Tuning a nanobody against a bacterial DUF4258 protein

The target is a bacterial DUF4258 domain-containing protein: MKWAVIFHPHAQMRMRERGAEEDEVRATIEQGEQFPATYGRTGFRRNFSFGRHRRGSFYETKQVEAYAEPQGEDWLVVTVVTRFF

The starting binder is a 122-residue nanobody: QVQLQESGGGLVQAGGSLRLSCAASGNISNFIFMGWYRQAPGKEREFVASITKGGGTEYADSVKGRFTISRDNAKNTVYLQMNSLKPEDTAVYYCAVFLRIEGRRGELKQYWGQGTQVTVSS

Modelled complex:
């Protein structure tokens, strides 16, 4: 079974603000760790090699968390959080 | 074909309240979410609030705790209750419906209303 990923425009704004790419969010949902989140949502988490500077600081790893709501057999991504370390 | 009609805008003093309504006509049985956006002069249109078919809500940080979105399940109508209004809430408020495009994964069809003016005076 293959679930499509749909992005809420608010999630797209969060991705721009927080430095997450659509391909990274899709990979996080498809290949990442799944966990229950508040309000009946599902969380997905995955680390990515980064090894670059962001806003003047160097980071080895980017972690992407996506929070999604099921819509039939699709995931509606409602927000995204990133961490750099 | 989907048409959206906003109502409830107007002039209100800071600290006051308004309730916006948006009635949808046409077939929106495949909608993913409905919501509200706003645009102040010289600014880009920004997200305000949304509600999914299942009742899940999202809010912009700037309105969280002051605005509440709700939907009448028996009618294709969405509401935005706006409390504790501030001059920076002044904008044209647009209702939107986002629908799945069959066969085009990850893409949404958008329908927009003509907008209703909200003016908050200090």
């Amino acid at each position: 079974m293959k679930w499509a990923v749909i992005f809420h425009p608010h999630a797209q704004m969060r991705m721009r603000e927080r430095g997450a790419e659509e391909d990274e969010v899709r990979a996080t949902i498809e290949q990442g760790e799944q966990f229950p989140a508040t309000y009946g949502r599902t969380g997905f988490r995955r680390n990515f090699s980064f090894g670059r500077h962001r806003r003047g600081s160097f980071y080895e790893t980017k972690q992407v968390e996506a929070y999604a709501e099921p819509q039939g057999e699709d995931w509606l991504v409602v927000t995204v959080v990133t961490r750099f370390f | 074909q989907v048409q959206l009609q906003e109502s409830g805008g107007g002039l209100v003093q800071a600290g006051g309240s308004l309730r916006l309504s948006c009635a949808a006509s046409g077939n929106i049985s495949n909608f993913i979410f409905m919501g509200w956006y706003r645009q102040a002069p010289g600014k880009e249109r920004e997200f305000v609030a949304s509600i999914t078919k299942g009742g899940g809500t999202e809010y912009a940080d700037s309105v969280k705790g002051r605005f509440t979105i709700s939907r009448d399940n028996a009618k294709n109508t969405v509401y935005l209750q706006m409390n504790s209004l501030k001059p920076e809430d002044t904008a044209v408020y647009y209702c939107a419906v986002f629908l799945r495009i069959e066969g085009r994964r990850g893409e949404l069809k958008q329908y927009w209303g003509q907008g209703t003016q909200v003016t908050v005076s200090s």

The site centres on the target's H8, P9 and H10, where a strand carrying A4 and I6 leads into a helix carrying R14. Nearby strands and loops add the greasier Y39, L76 and V78, along with the polar R41, E69, Q71 and D74. Residues are numbered sequentially along each chain, without an antibody numbering scheme.

All structures and outcomes here come from computation, and none has been measured in an experiment. Each mutant is built on the running best and compared with it.

Q: The binder's L108, in CDR3, rests against target I6. Does L108A strengthen the binder's predicted hold on the target?

A: Yes, it strengthens predicted binding, and L108A is carried forward. Alanine makes no lasting contact, but binder F98 now reaches target I6. Removing the leucine may give that ring room to settle.

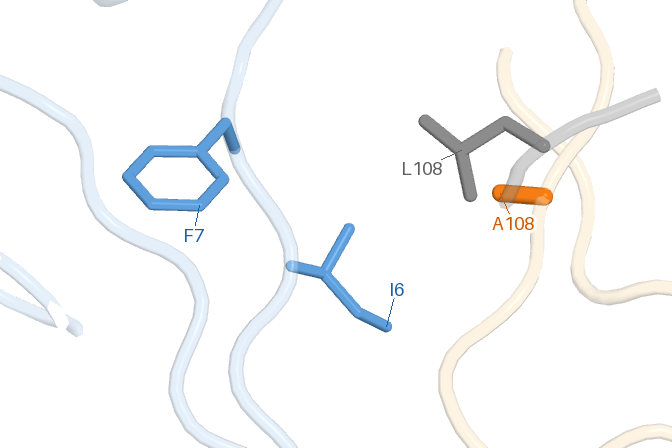
L108A beside target I6 and F7, with the old side chain in gray, the new one in orange and target residues in blue. The close-ups each come from a single predicted structure, whose polar contacts are dashed; the discussion ignores those that don't recur across predictions.

Q: The binder's S50, in CDR2, hydrogen-bonds to target H8. Does S50A improve predicted binding, or is it a liability?

A: It's a liability in the model, so serine stays. Alanine only grazes H8, and the missing hydroxyl is the likely cause. Other contacts shift too: binder Y37 and E58 pick up target P9 and H10, respectively, while binder T57 loses its bond to target R41 and binder F98 leaves target I6.

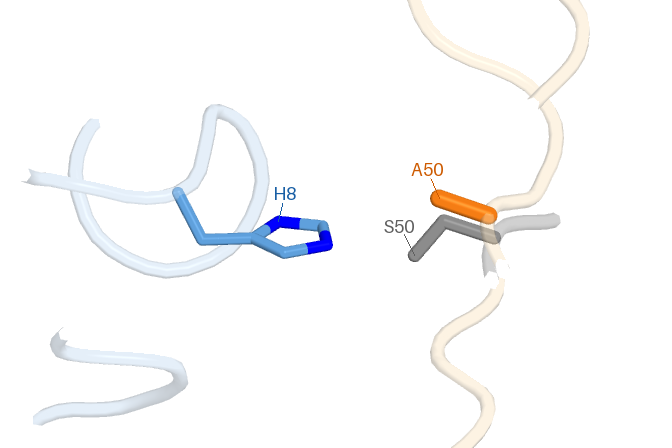
S50A beside target H8.

Q: The binder's T57, in CDR2, makes a backbone hydrogen bond to target R41. Should T57W be avoided?

A: Not necessarily; it's predicted to be neutral, and the running best is unchanged. Tryptophan keeps the backbone bond and leans on target Y39, but that added contact brings no clear benefit.

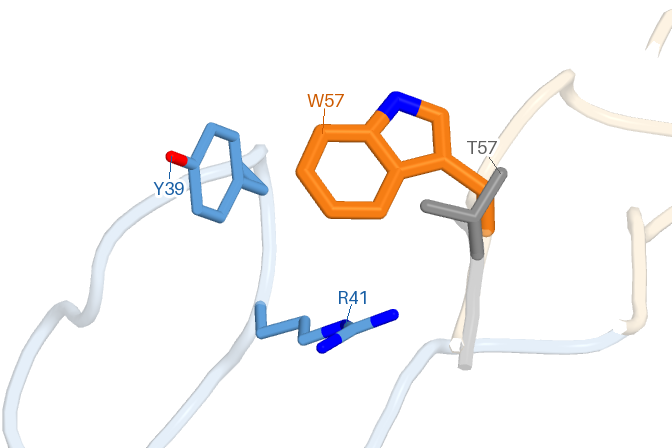
T57W with target Y39 and R41.

Q: The binder's Q110, in CDR3, only brushes target P9. True or false: Q110N strengthens predicted binding.

A: True, modelled binding improves, and Q110N joins L108A in the running best. Asparagine offers the same amide on a shorter side chain and touches P9 just as lightly. The contacts don't explain the gain.

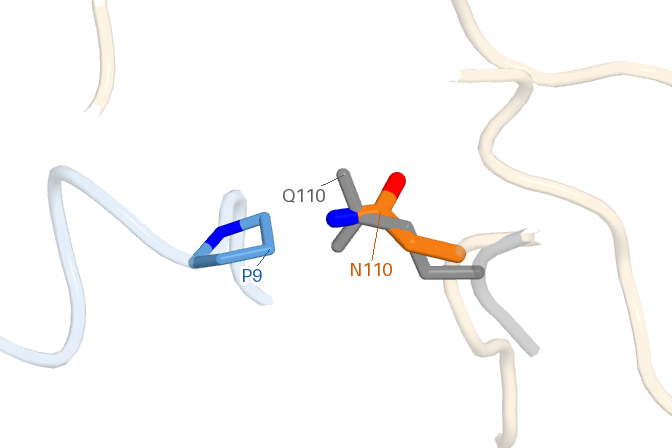
Q110N near target P9.

Q: Binder T57 still has its backbone bond to target R41. Is it true, as my colleague thinks, that the T57E mutant is predicted to bind more poorly than the running best?

A: No, predicted binding is comparable, and the substitution is not kept. Glutamate could in principle pair with R41, yet it hardly reaches it, and the backbone bond disappears. That bond seems to be dispensable here.

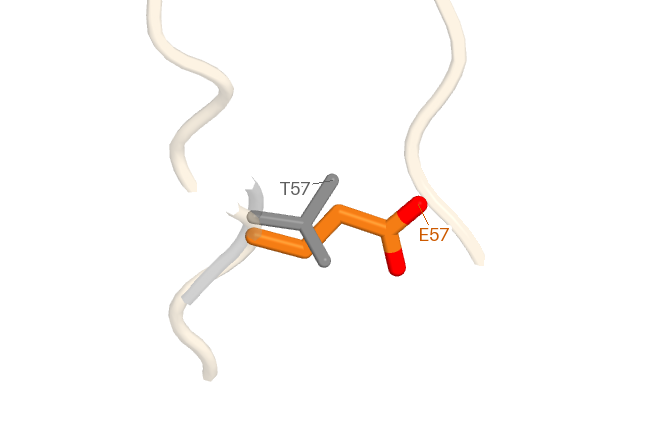
T57E, with no target residue close enough to be drawn.

Q: The binder's I32, in CDR1, nestles against target I6, Q71 and L76. If you tried I32G, what outcome would you anticipate?

A: Essentially no change in computed binding, so isoleucine remains. Glycine trades that packing for a backbone hydrogen bond to Q71. Among other shifts, binder G54 gains a backbone bond to target E69, binder F47 moves from target H10 to P9, and binder E58 from target V78 to H8. The gains and losses may simply cancel.

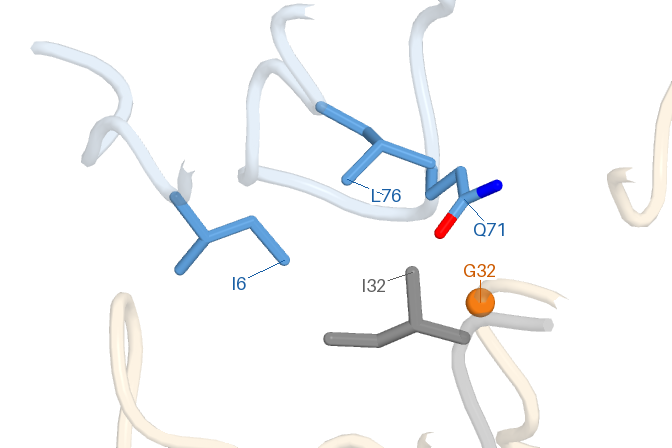
I32G with target I6, Q71 and L76.

Q: Back at binder S50, the hydrogen-bond partner of target H8, does S50D strengthen the predicted hold on the target?

A: No, predicted binding gets far weaker, and serine is retained. The model cannot place this mutant on the target reliably, so there are no contacts to read. Since alanine also loses ground, the spot probably calls for a small, uncharged group that can hydrogen-bond.

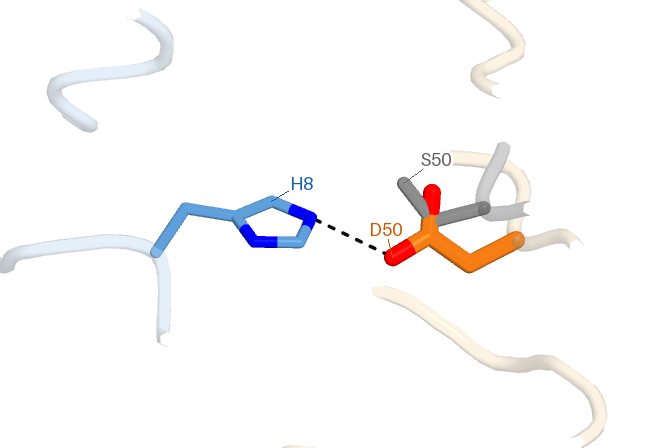
S50D with target H8.

Q: The binder's R100, in CDR3, forms a salt bridge with target D74 and a hydrogen bond to the backbone of target Q71. Does R100L improve predicted binding, or is it a liability?

A: It's a large predicted liability and is dropped. Leucine can make neither polar interaction and merely skims target I6. Binder F98 also comes off I6, and binder R105 off target A4, suggesting that the arginine helps position the whole loop.

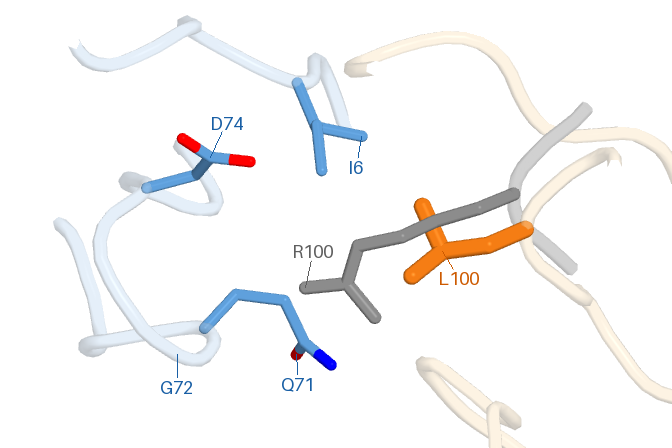
R100L among target I6, Q71, G72 and D74.

Q: R100E reverses the charge of that same binder arginine, the partner of target Q71 and D74. Should it be avoided?

A: Yes, predicted binding drops, and arginine stays. Glutamate puts a negative charge near D74, and binder R105 again loses target A4. Repulsion may contribute, but uncharged leucine fares worse still, so losing arginine's own interactions is the likelier shared cause.

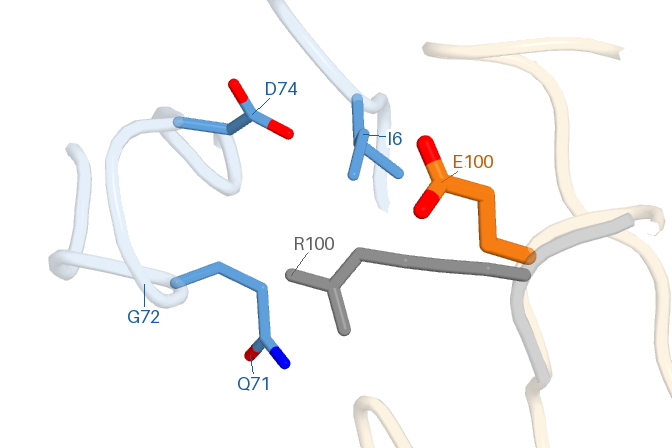
R100E among target I6, Q71, G72 and D74.

Q: The binder's E58, in CDR2, forms a salt bridge with target R41 and touches V78. Binder F98, in CDR3, lies against target I6 and P9. True or false: E58T and F98Y together strengthen predicted binding.

A: False; modelled binding gets weaker, and neither is kept. Threonine hydrogen-bonds to R41 and contacts target H10. Tyrosine keeps P9 and bonds to the backbone of target F7, but gives up I6. The new bonds apparently don't repay what is lost, though the decline can't be pinned on either substitution alone.

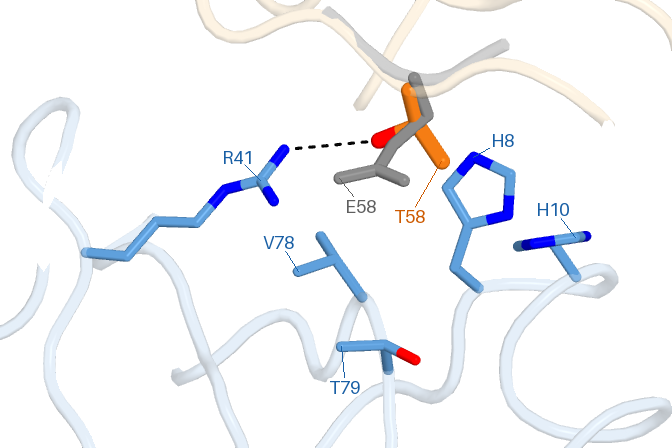
E58T with target H8, H10, R41, V78 and T79.

Q: Binder T57 holds target R41 through a backbone bond, while binder E58 pairs with R41 and touches target V78. My colleague expects the mutant with both T57W and E58L to bind more poorly than the running best. Is that so?

A: No, it is predicted to bind more strongly, and both substitutions are carried forward. Tryptophan meets target Y39 and keeps the backbone bond, while leucine gives up the salt bridge to sit against target H8. T57W alone is neutral in the earlier mutant, which points to leucine's nonpolar packing or to the pair acting together.

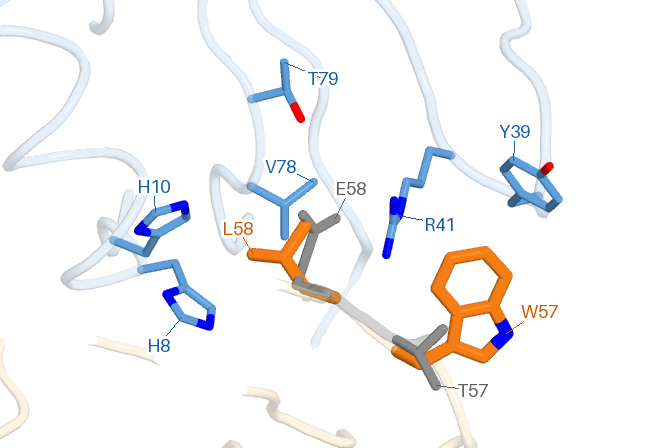
T57W and E58L with target H8, H10, Y39, R41, V78 and T79.

Q: The binder's G106, in CDR3, makes only glancing contact with target A4, V5 and I6. What outcome would you anticipate from G106K?

A: A decline in predicted binding, so glycine stays. Lysine finds no firm partner and just brushes A4 and I6. The contacts say little about why, though the loop may rely on glycine's backbone freedom.

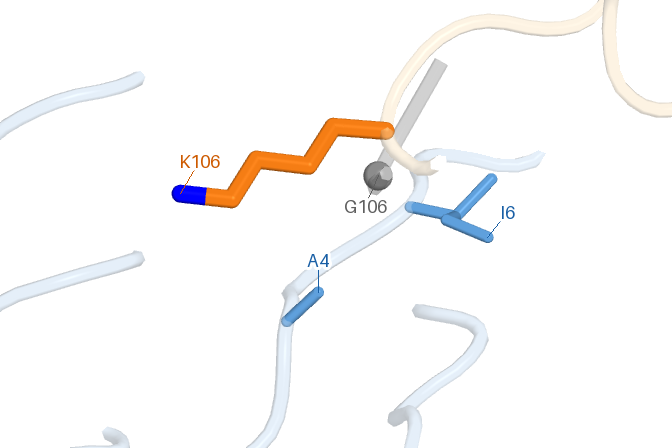
G106K near target A4 and I6.

Q: The binder's G56, in CDR2, lies just within reach of target R41 and E69. Does G56T strengthen the predicted hold on the target?

A: No, computed binding gets weaker, and the mutant is set aside. Threonine presses against E69, but binder T52 stops packing there. The added side chain may be displacing a neighbour that is already well placed.

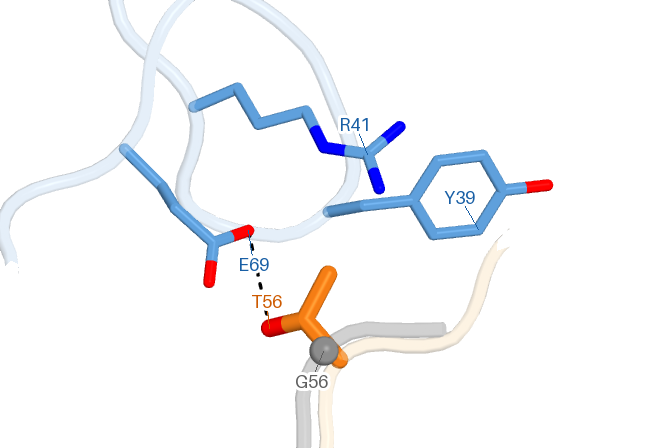
G56T with target Y39, R41 and E69.

Q: Binder F98 spans target I6 and P9. Does F98M improve predicted binding, or is it a liability?

A: It's a major liability in the model, and phenylalanine is retained. Methionine keeps P9 but loses I6. It is hydrophobic too, but a slim, flexible chain probably can't cover this patch as a broad, rigid ring does.

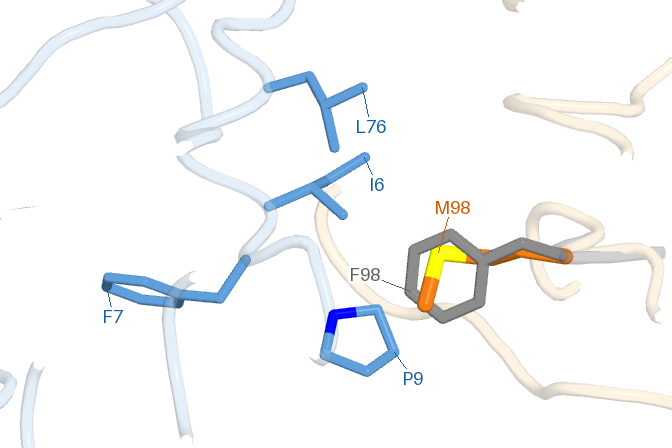
F98M with target I6, F7, P9 and L76.

Q: Binder G106 passes lightly over target A4, V5 and I6, all of them nonpolar. Should G106L be avoided?

A: Yes, predicted binding drops, and the running best stands. Leucine does settle on A4, but binder F98 loses target I6. With a charged and a greasy replacement both falling short, glycine's small size or flexibility is probably what matters.

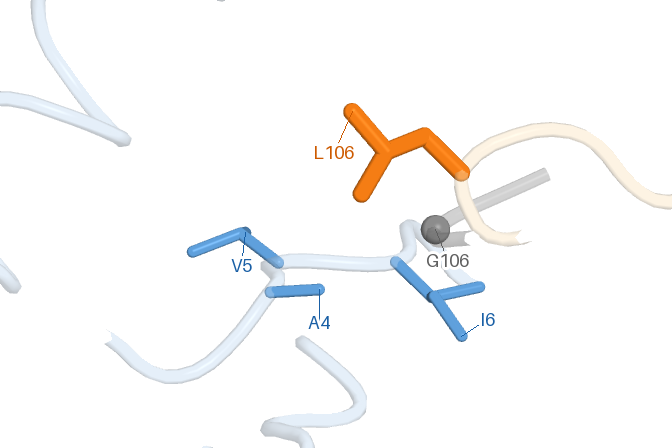
G106L beside target A4, V5 and I6.

Q: The binder's L58 now rests on target H8. True or false: L58D strengthens predicted binding.

A: False; modelled binding gets far weaker, so leucine stays. Aspartate restores a salt bridge with target R41, but the packing on H8 goes, as does the backbone bond from binder W57 to R41. Nonpolar contact with H8 appears to be worth more here than a charge pair.

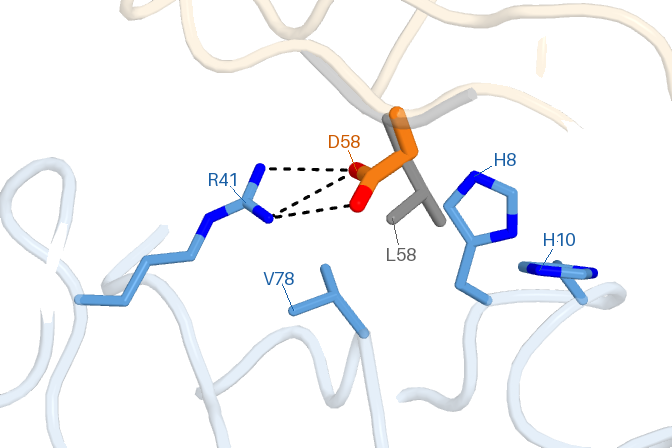
L58D with target H8, H10, R41 and V78.

Q: L58F puts a larger hydrophobe where the binder's leucine meets target H8. Is my colleague right to expect poorer binding than with the running best?

A: Yes, predicted binding is far poorer, and leucine is kept. The ring lies against target H10 instead of H8, and binder T52 loses its packing with target E69. This position seems to select for size and shape as well as greasiness.

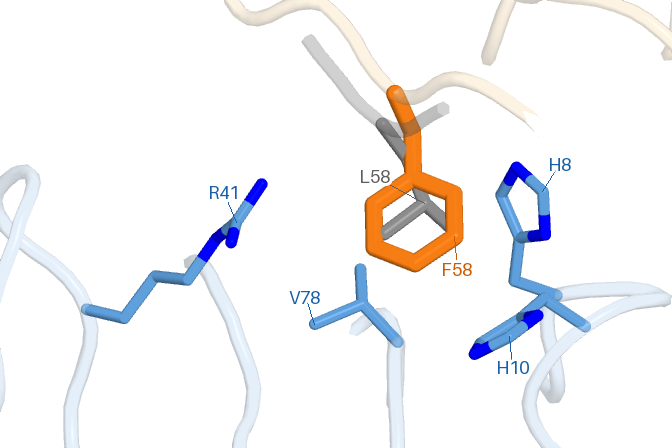
L58F with target H8, H10, R41 and V78.

Q: The binder's F33, in CDR1, covers target H8 and P9. If you tried F33Q, what would you anticipate?

A: A steep decline in predicted binding, so phenylalanine remains. Glutamine still touches H8 and even hydrogen-bonds to it, but it leaves P9, and the salt bridge between binder D61 and target R14 breaks. Aromatic rings stack well on proline, and an amide is probably a poor replacement.

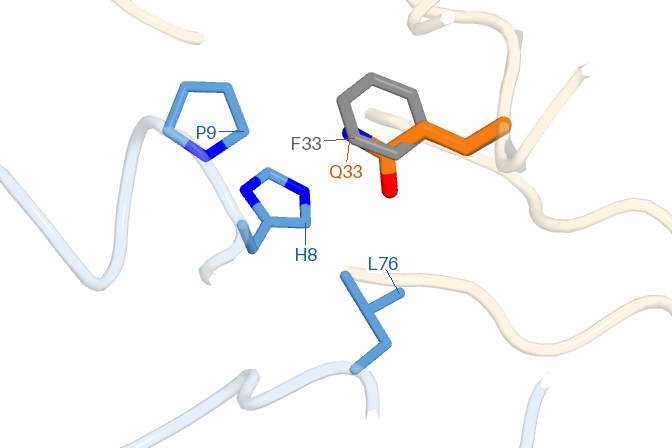
F33Q with target H8, P9 and L76.

The best design overall carries T57W, E58L, L108A and Q110N. It is predicted to bind far better than the starting nanobody, and its interface is modelled with confidence.

Its sequence is: QVQLQESGGGLVQAGGSLRLSCAASGNISNFIFMGWYRQAPGKEREFVASITKGGGWLYADSVKGRFTISRDNAKNTVYLQMNSLKPEDTAVYYCAVFLRIEGRRGEAKNYWGQGTQVTVSS

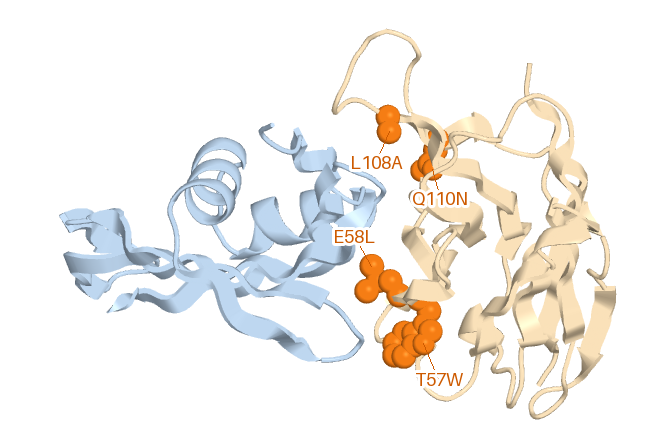
The whole final complex, with the target in pale blue, the binder in pale orange and the side chains that differ from the start as orange spheres.

So what does this target want from a binder? The predictions favor a close fit around its H8 and P9. On the binder, that means phenylalanines at 33 and 98, a small hydrogen-bonding serine at 50, and leucine at 58, here accompanied by tryptophan at 57. They also favor arginine at binder position 100, facing target D74 and the backbone of Q71. Binder F47, T52, D61 and R105 complete the modelled interface, though no substitution tests them.

Elsewhere on the binder, the predictions often favor less bulk: alanine at 108, asparagine at 110, and glycines left in place at 56 and 106. Positions 32 and 57 tolerate the substitutions tried. The changes to avoid are removing the hydroxyl or adding a charge at 50, replacing the arginine at 100, trading the rings at 33 and 98 for flexible chains, and putting aspartate or a bulky ring at 58. In these models, a new hydrogen bond or salt bridge does not make up for lost packing against the target's H8 and P9.